# A nanobody against a nucleotidyltransferase domain protein

The surface this nanobody covers is mostly helix, with some strand and loop, and mixes nonpolar side chains with polar ones. It belongs to a nucleotidyltransferase domain-containing protein from a Planctomycetota bacterium. All structures here are computer models, and all binding effects are predicted from them rather than measured.

Target: MEARTCSGCSPDDGRPEGESMKTLQRAKTIRAKDRKLLEECKGIIRKHLPDATVLLYGSVARGTQEPYSDYDLAVLTERSLSATEEERIHDALYDLELDRGVVICALFFSTNEWSTPLHQAMPLHRSIEEDGILL

Starting nanobody: QVQLQESGGGLVQAGGSLRLSCAASGRINSDTVIAWFRQTPGKEREFVAAINLGEDSTLYADSVKGRLTISRGNAKNTVSLQMNVLKPDDTAVYYCAAAQLSRRRLYVYWGQGTQVTVSS

Numbering runs sequentially along each chain, without an antibody scheme. Each design makes substitutions in the best nanobody so far, called the template, and is compared with it.

## CDR3 and the neighboring loops

Q: Would L101Y be expected to bind less well than the starting nanobody?

A: No, better binding is expected. In CDR3, L101 rests against the target's L107, whereas tyrosine reaches its F109, M122 and L124. The ring probably helps by covering more nonpolar surface. L101Y enters the template.

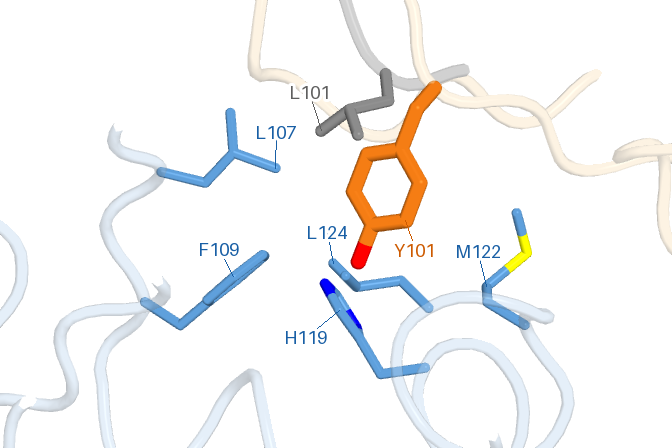
L101Y, with the old side chain gray, the new one orange, and target residues including F109, M122 and L124 blue. Dashes in these pictures mark polar contacts in a single prediction; only those that persist from model to model count as bonds in the text.

Q: Is R104Y/V108F predicted to be the better binder?

A: No, it is predicted to be far worse. In the template, R104 hydrogen-bonds to target H90, and V108 touches target L118. The variant cannot be placed reliably, so contacts don't reveal whether either ring is to blame.

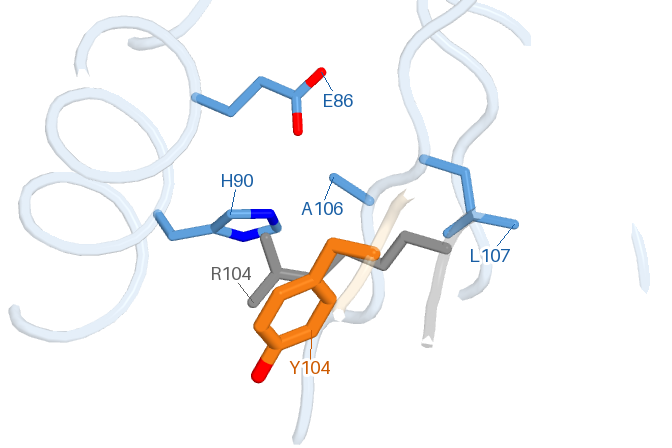
R104Y beside target E86, H90 and L107.

Q: How does predicted binding shift, if at all, with V33G?

A: Predicted binding shifts downward. V33, in CDR1, sits against target A121 and M122. Glycine removes that side chain and may loosen the backbone, though there is no trustworthy model of the complex to check.

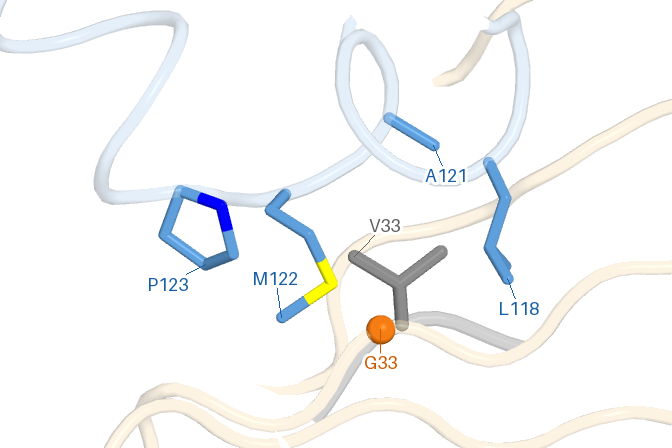
V33G near target L118, A121 and M122.

Q: Would A50Y/S57G/Y101K/L106G be a stronger or weaker candidate, as modelled?

A: Much weaker, by prediction, and its placement is uncertain. The template's A50 grazes target A121, S57 hydrogen-bonds to target R126, and Y101 and L106 both meet target M122. Adding charge and removing bulk at that nonpolar patch could be costly, but no substitution is isolated.

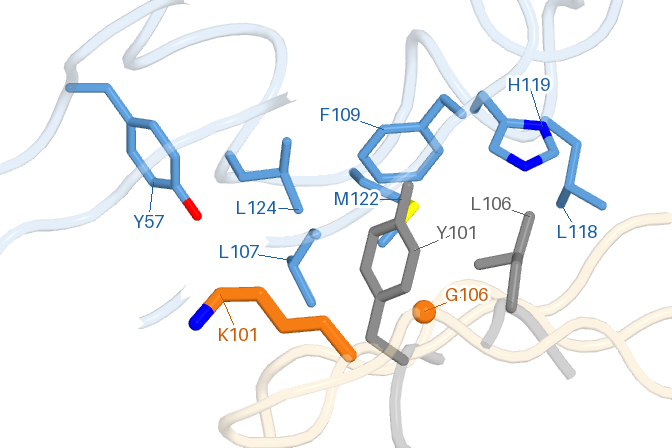
Y101K and L106G with target F109, H119, M122 and L124.

## CDR1 and CDR2 around target A121

Q: Would V33A be expected to bind less well than the template?

A: No, better binding is expected. Alanine keeps the contact with target A121 but gives up M122. The nanobody resettles, gaining hydrogen bonds from N52 and T58 to the target backbone at A121 and D12, while E55 loses its salt bridge to target R126. Given the glycine result, a methyl group may offer enough contact without crowding. V33A is kept.

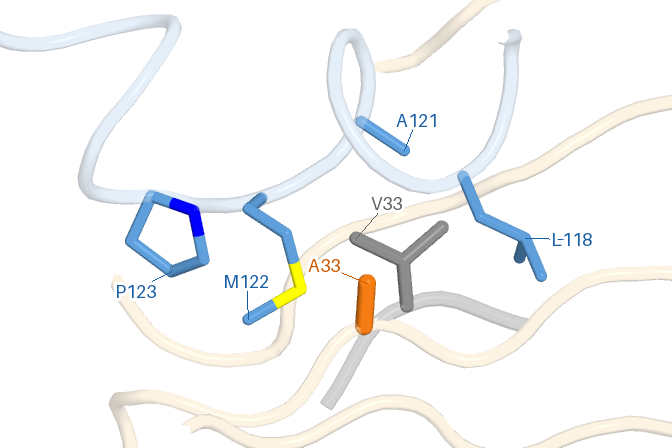
V33A with target A121, M122 and P123.

Q: Is N52L predicted to improve on the template?

A: No, it is predicted to be much worse. Leucine still touches target P123, but its side chain cannot make asparagine's hydrogen bond to the A121 backbone. The nanobody moves, and A33, F47 and T58 lose contacts too, suggesting that this bond helps position it.

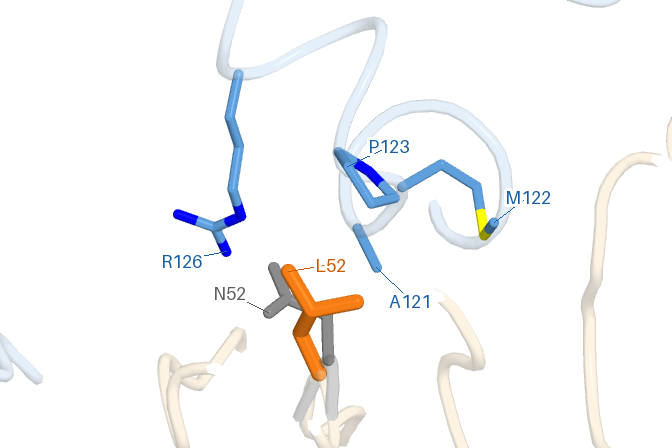
N52L beside target A121, P123 and R126.

## The nonpolar patch and its edges

Q: Which way does computed binding move with E55D/D56G/Y101L/S102R?

A: Sharply downward, in the prediction. Leucine retains only target L124 among tyrosine's partners. Position 55 loses its faint contact with target R126, and positions 56 and 102 have no steady partner before or after. The nanobody also shifts, costing T58 and L59 contacts, so the cause may be shared.

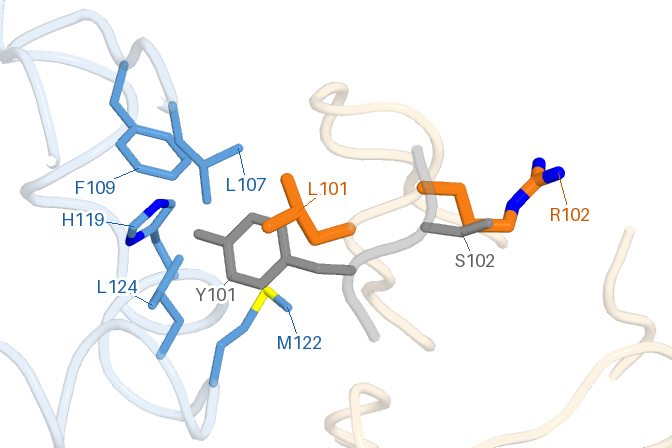
Y101L and S102R with target F109, M122 and L124.

Q: Is S30K predicted to make a stronger or weaker candidate?

A: Neither, as predicted binding is about equal. Serine and lysine both merely brush target P123, which probably leaves little to gain or lose. The template keeps S30.

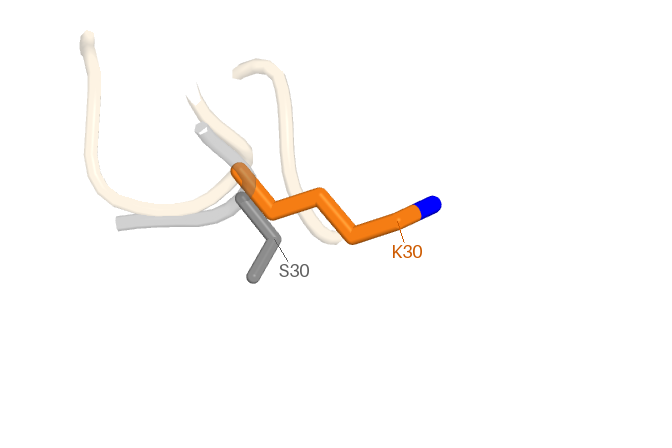
S30K, with no target residue close enough to draw.

Q: Would weaker binding be expected from R104M?

A: Yes, weaker binding is predicted. Here R104 forms a salt bridge with target E87 and a hydrogen bond with H90, while lying against L107. Methionine keeps only the L107 contact, so the missing polar interactions are the likely cost.

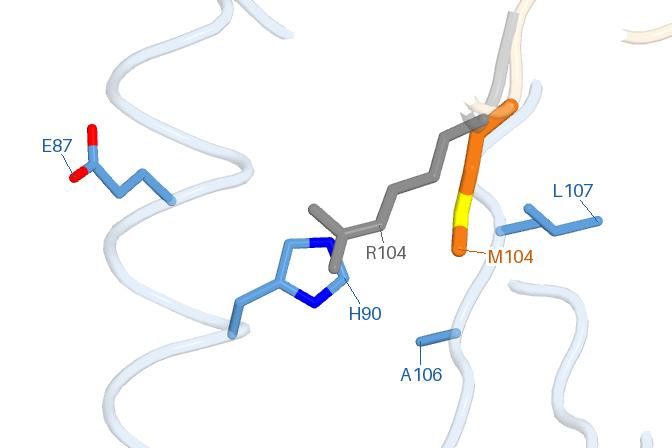
R104M near target E87, H90 and L107.

Q: Is Y101S predicted to bind better?

A: No, it is predicted to be comparable, and Y101 stays. Serine only skims the patch that tyrosine covered, but the nanobody repositions: E55 regains target R126 and A99 meets target M122, while T58, L59 and Y60 lose contacts. The rearrangement may compensate, so a ring at 101 appears dispensable here.

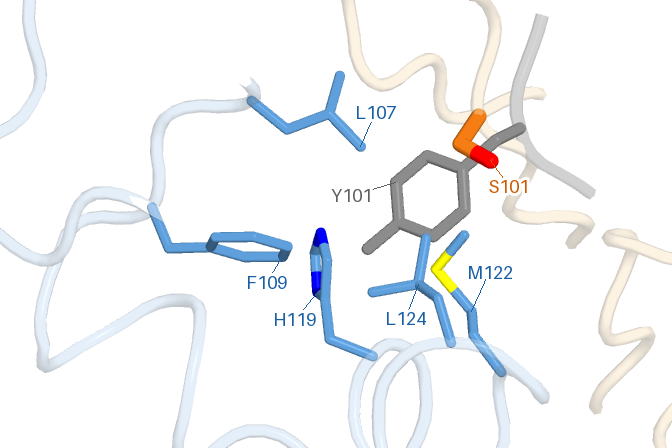
Y101S with target L107, F109, M122 and L124.

Q: What happens to modelled binding with T32A/G54L/E55D/Y101I?

A: It is predicted to rise. L54 reaches target P123, where glycine had no steady contact, and D55 turns a glancing approach to target R126 into a salt bridge. I101 exchanges target F109 for L107, keeping M122 and L124, and A32 now lightly brushes the target. The nanobody shifts as well, so credit cannot be divided. All four substitutions carry forward.

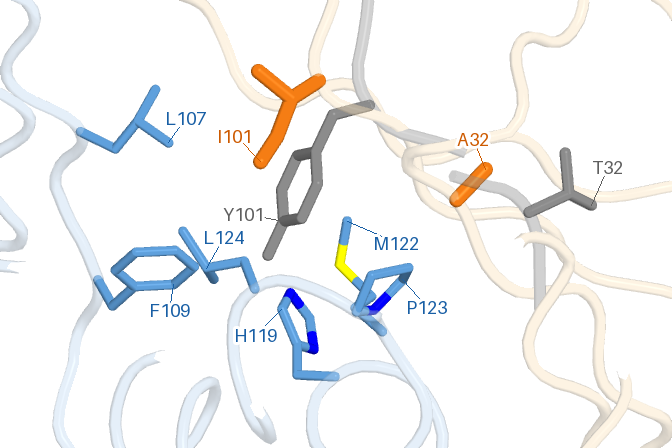
Y101I and T32A with target L107, M122, P123 and L124.

## The flanks at target H119 and R126

Q: Is V108T expected to be a stronger or weaker binder?

A: Stronger, according to the prediction. Valine hardly reaches target L118 and H119. Threonine is similar in size but carries a hydroxyl, and in the shifted complex it hydrogen-bonds to H119, a plausible source of the gain. T108 joins the template.

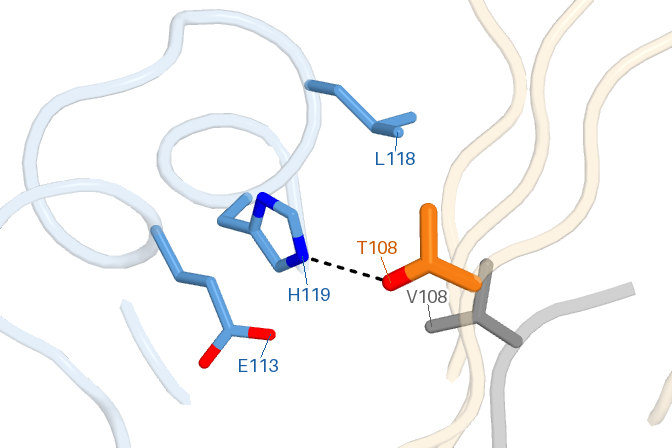
V108T beside target E113, L118 and H119.

Q: Should L59Y be expected to weaken binding?

A: No, comparable binding is expected. Leucine just grazes target P117, while tyrosine meets target C6, C9 and A121 and hydrogen-bonds to R126. The contacts don't explain why this brings no benefit. L59 stays.

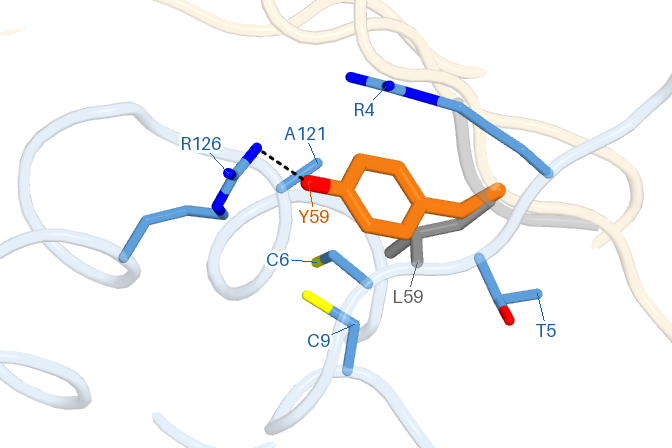
L59Y, with the old binder overlaid on the new pose, near target C6, C9, A121 and R126.

Q: Is S57N/T108K predicted to be the better binder?

A: No, it is predicted to be worse. N57 preserves serine's hydrogen bond to target R126. K108 gains a salt bridge with target E113 and touches H119, but no longer hydrogen-bonds to it, and A35 loses target L118. Those losses may outweigh the new charge pair.

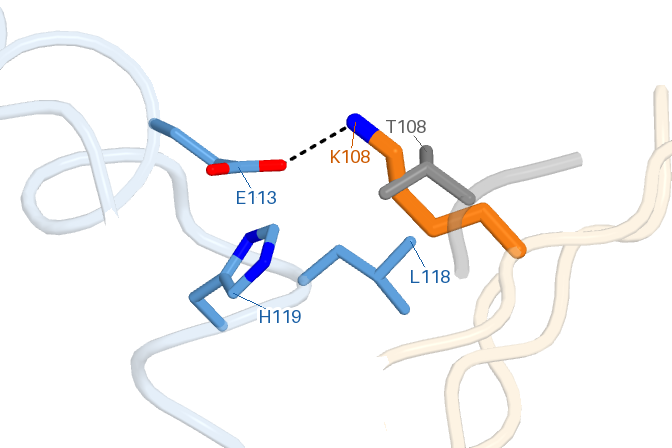
T108K with target E113, L118 and H119.

## The target's strand and the CDR2 rim

Q: How does computed binding shift, if at all, with I101F/R104K?

A: Predicted binding shifts upward. F101 adds target F109 to isoleucine's partners. K104 lies against target H90 and L107, whereas R104 in this template touches target C105. Nearby, the nanobody's R105 gains contacts with target L81 and E86, and L106 with target E113. Fuller coverage by CDR3 probably helps, though neither substitution is tested alone. Both are kept.

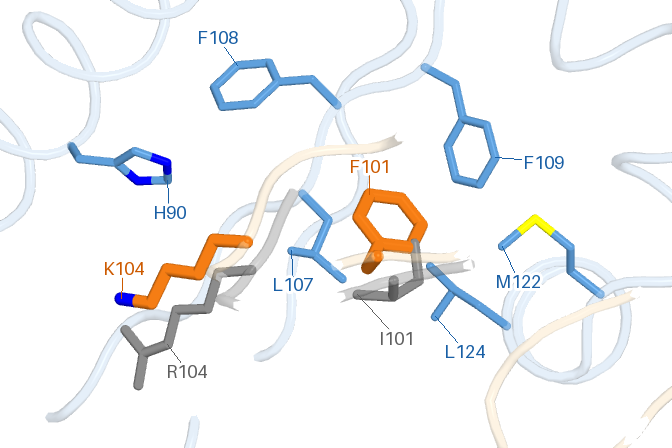
I101F and R104K, with the old binder overlaid on the new pose, near target H90, L107, F109 and M122.

Q: Would L59F be a stronger or weaker candidate, as modelled?

A: Neither, as it is predicted to be equivalent. Phenylalanine rests on target A121 in place of leucine's faint contacts with target R4 and P117. As with tyrosine, extra contact here seems to count for little, and the template is unchanged.

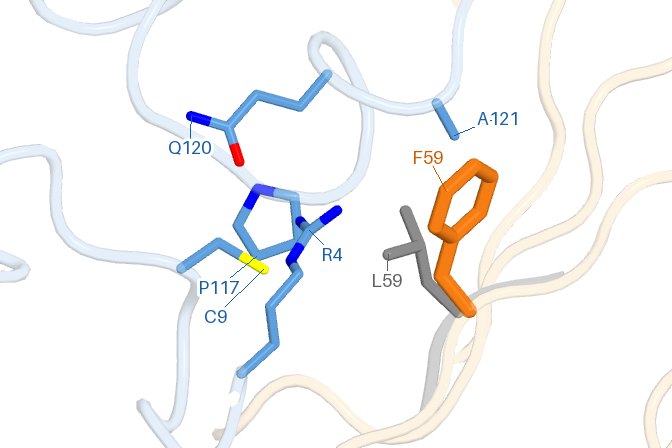
L59F near target R4, P117 and A121.

## The whole interface

The best design is the template reached with I101F/R104K. It carries T32A/V33A/G54L/E55D/L101F/R104K/V108T, has a confidently modelled interface, and is predicted to bind far better than the start.

Final nanobody: QVQLQESGGGLVQAGGSLRLSCAASGRINSDAAIAWFRQTPGKEREFVAAINLLDDSTLYADSVKGRLTISRGNAKNTVSLQMNVLKPDDTAVYYCAAAQFSRKRLYTYWGQGTQVTVSS

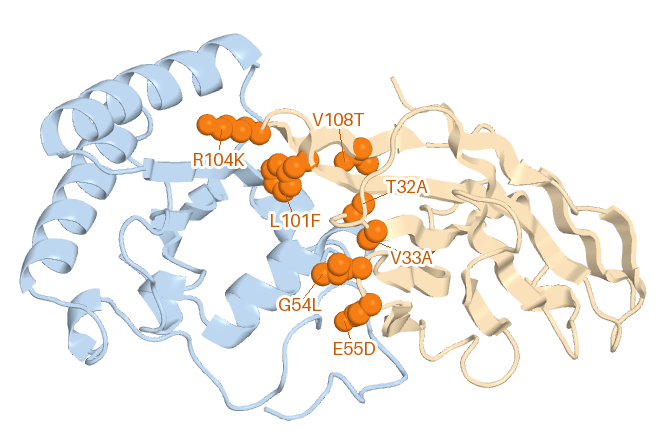
The final complex, with the target pale blue, the binder pale orange and the side chains that differ from the start as orange spheres.

The predictions favor nonpolar cover over the target's L107, F109, L118, M122 and L124, supplied by the nanobody's F101, L106, A99, A35 and F37. Phenylalanine at 101 spans much of this patch, although isoleucine appears in an improved design and serine is tolerated with repositioning. At 33, alanine is favored over both valine and glycine.

Around that patch, they favor well-placed polar groups: asparagine at 52 for the target's A121 backbone, threonine at 108 for its H119, and probably a long, positive side chain at 104 near its H90. The best model also pairs L54 with target P123, D55 and S57 with target R126, and R105 with target E86, though their separate contributions are untested.

The predictions argue against glycine at 33 and against replacing the polar side chains at 52 or 104 with nonpolar ones. They offer no reward for lysine at 30 or an aromatic ring at 59.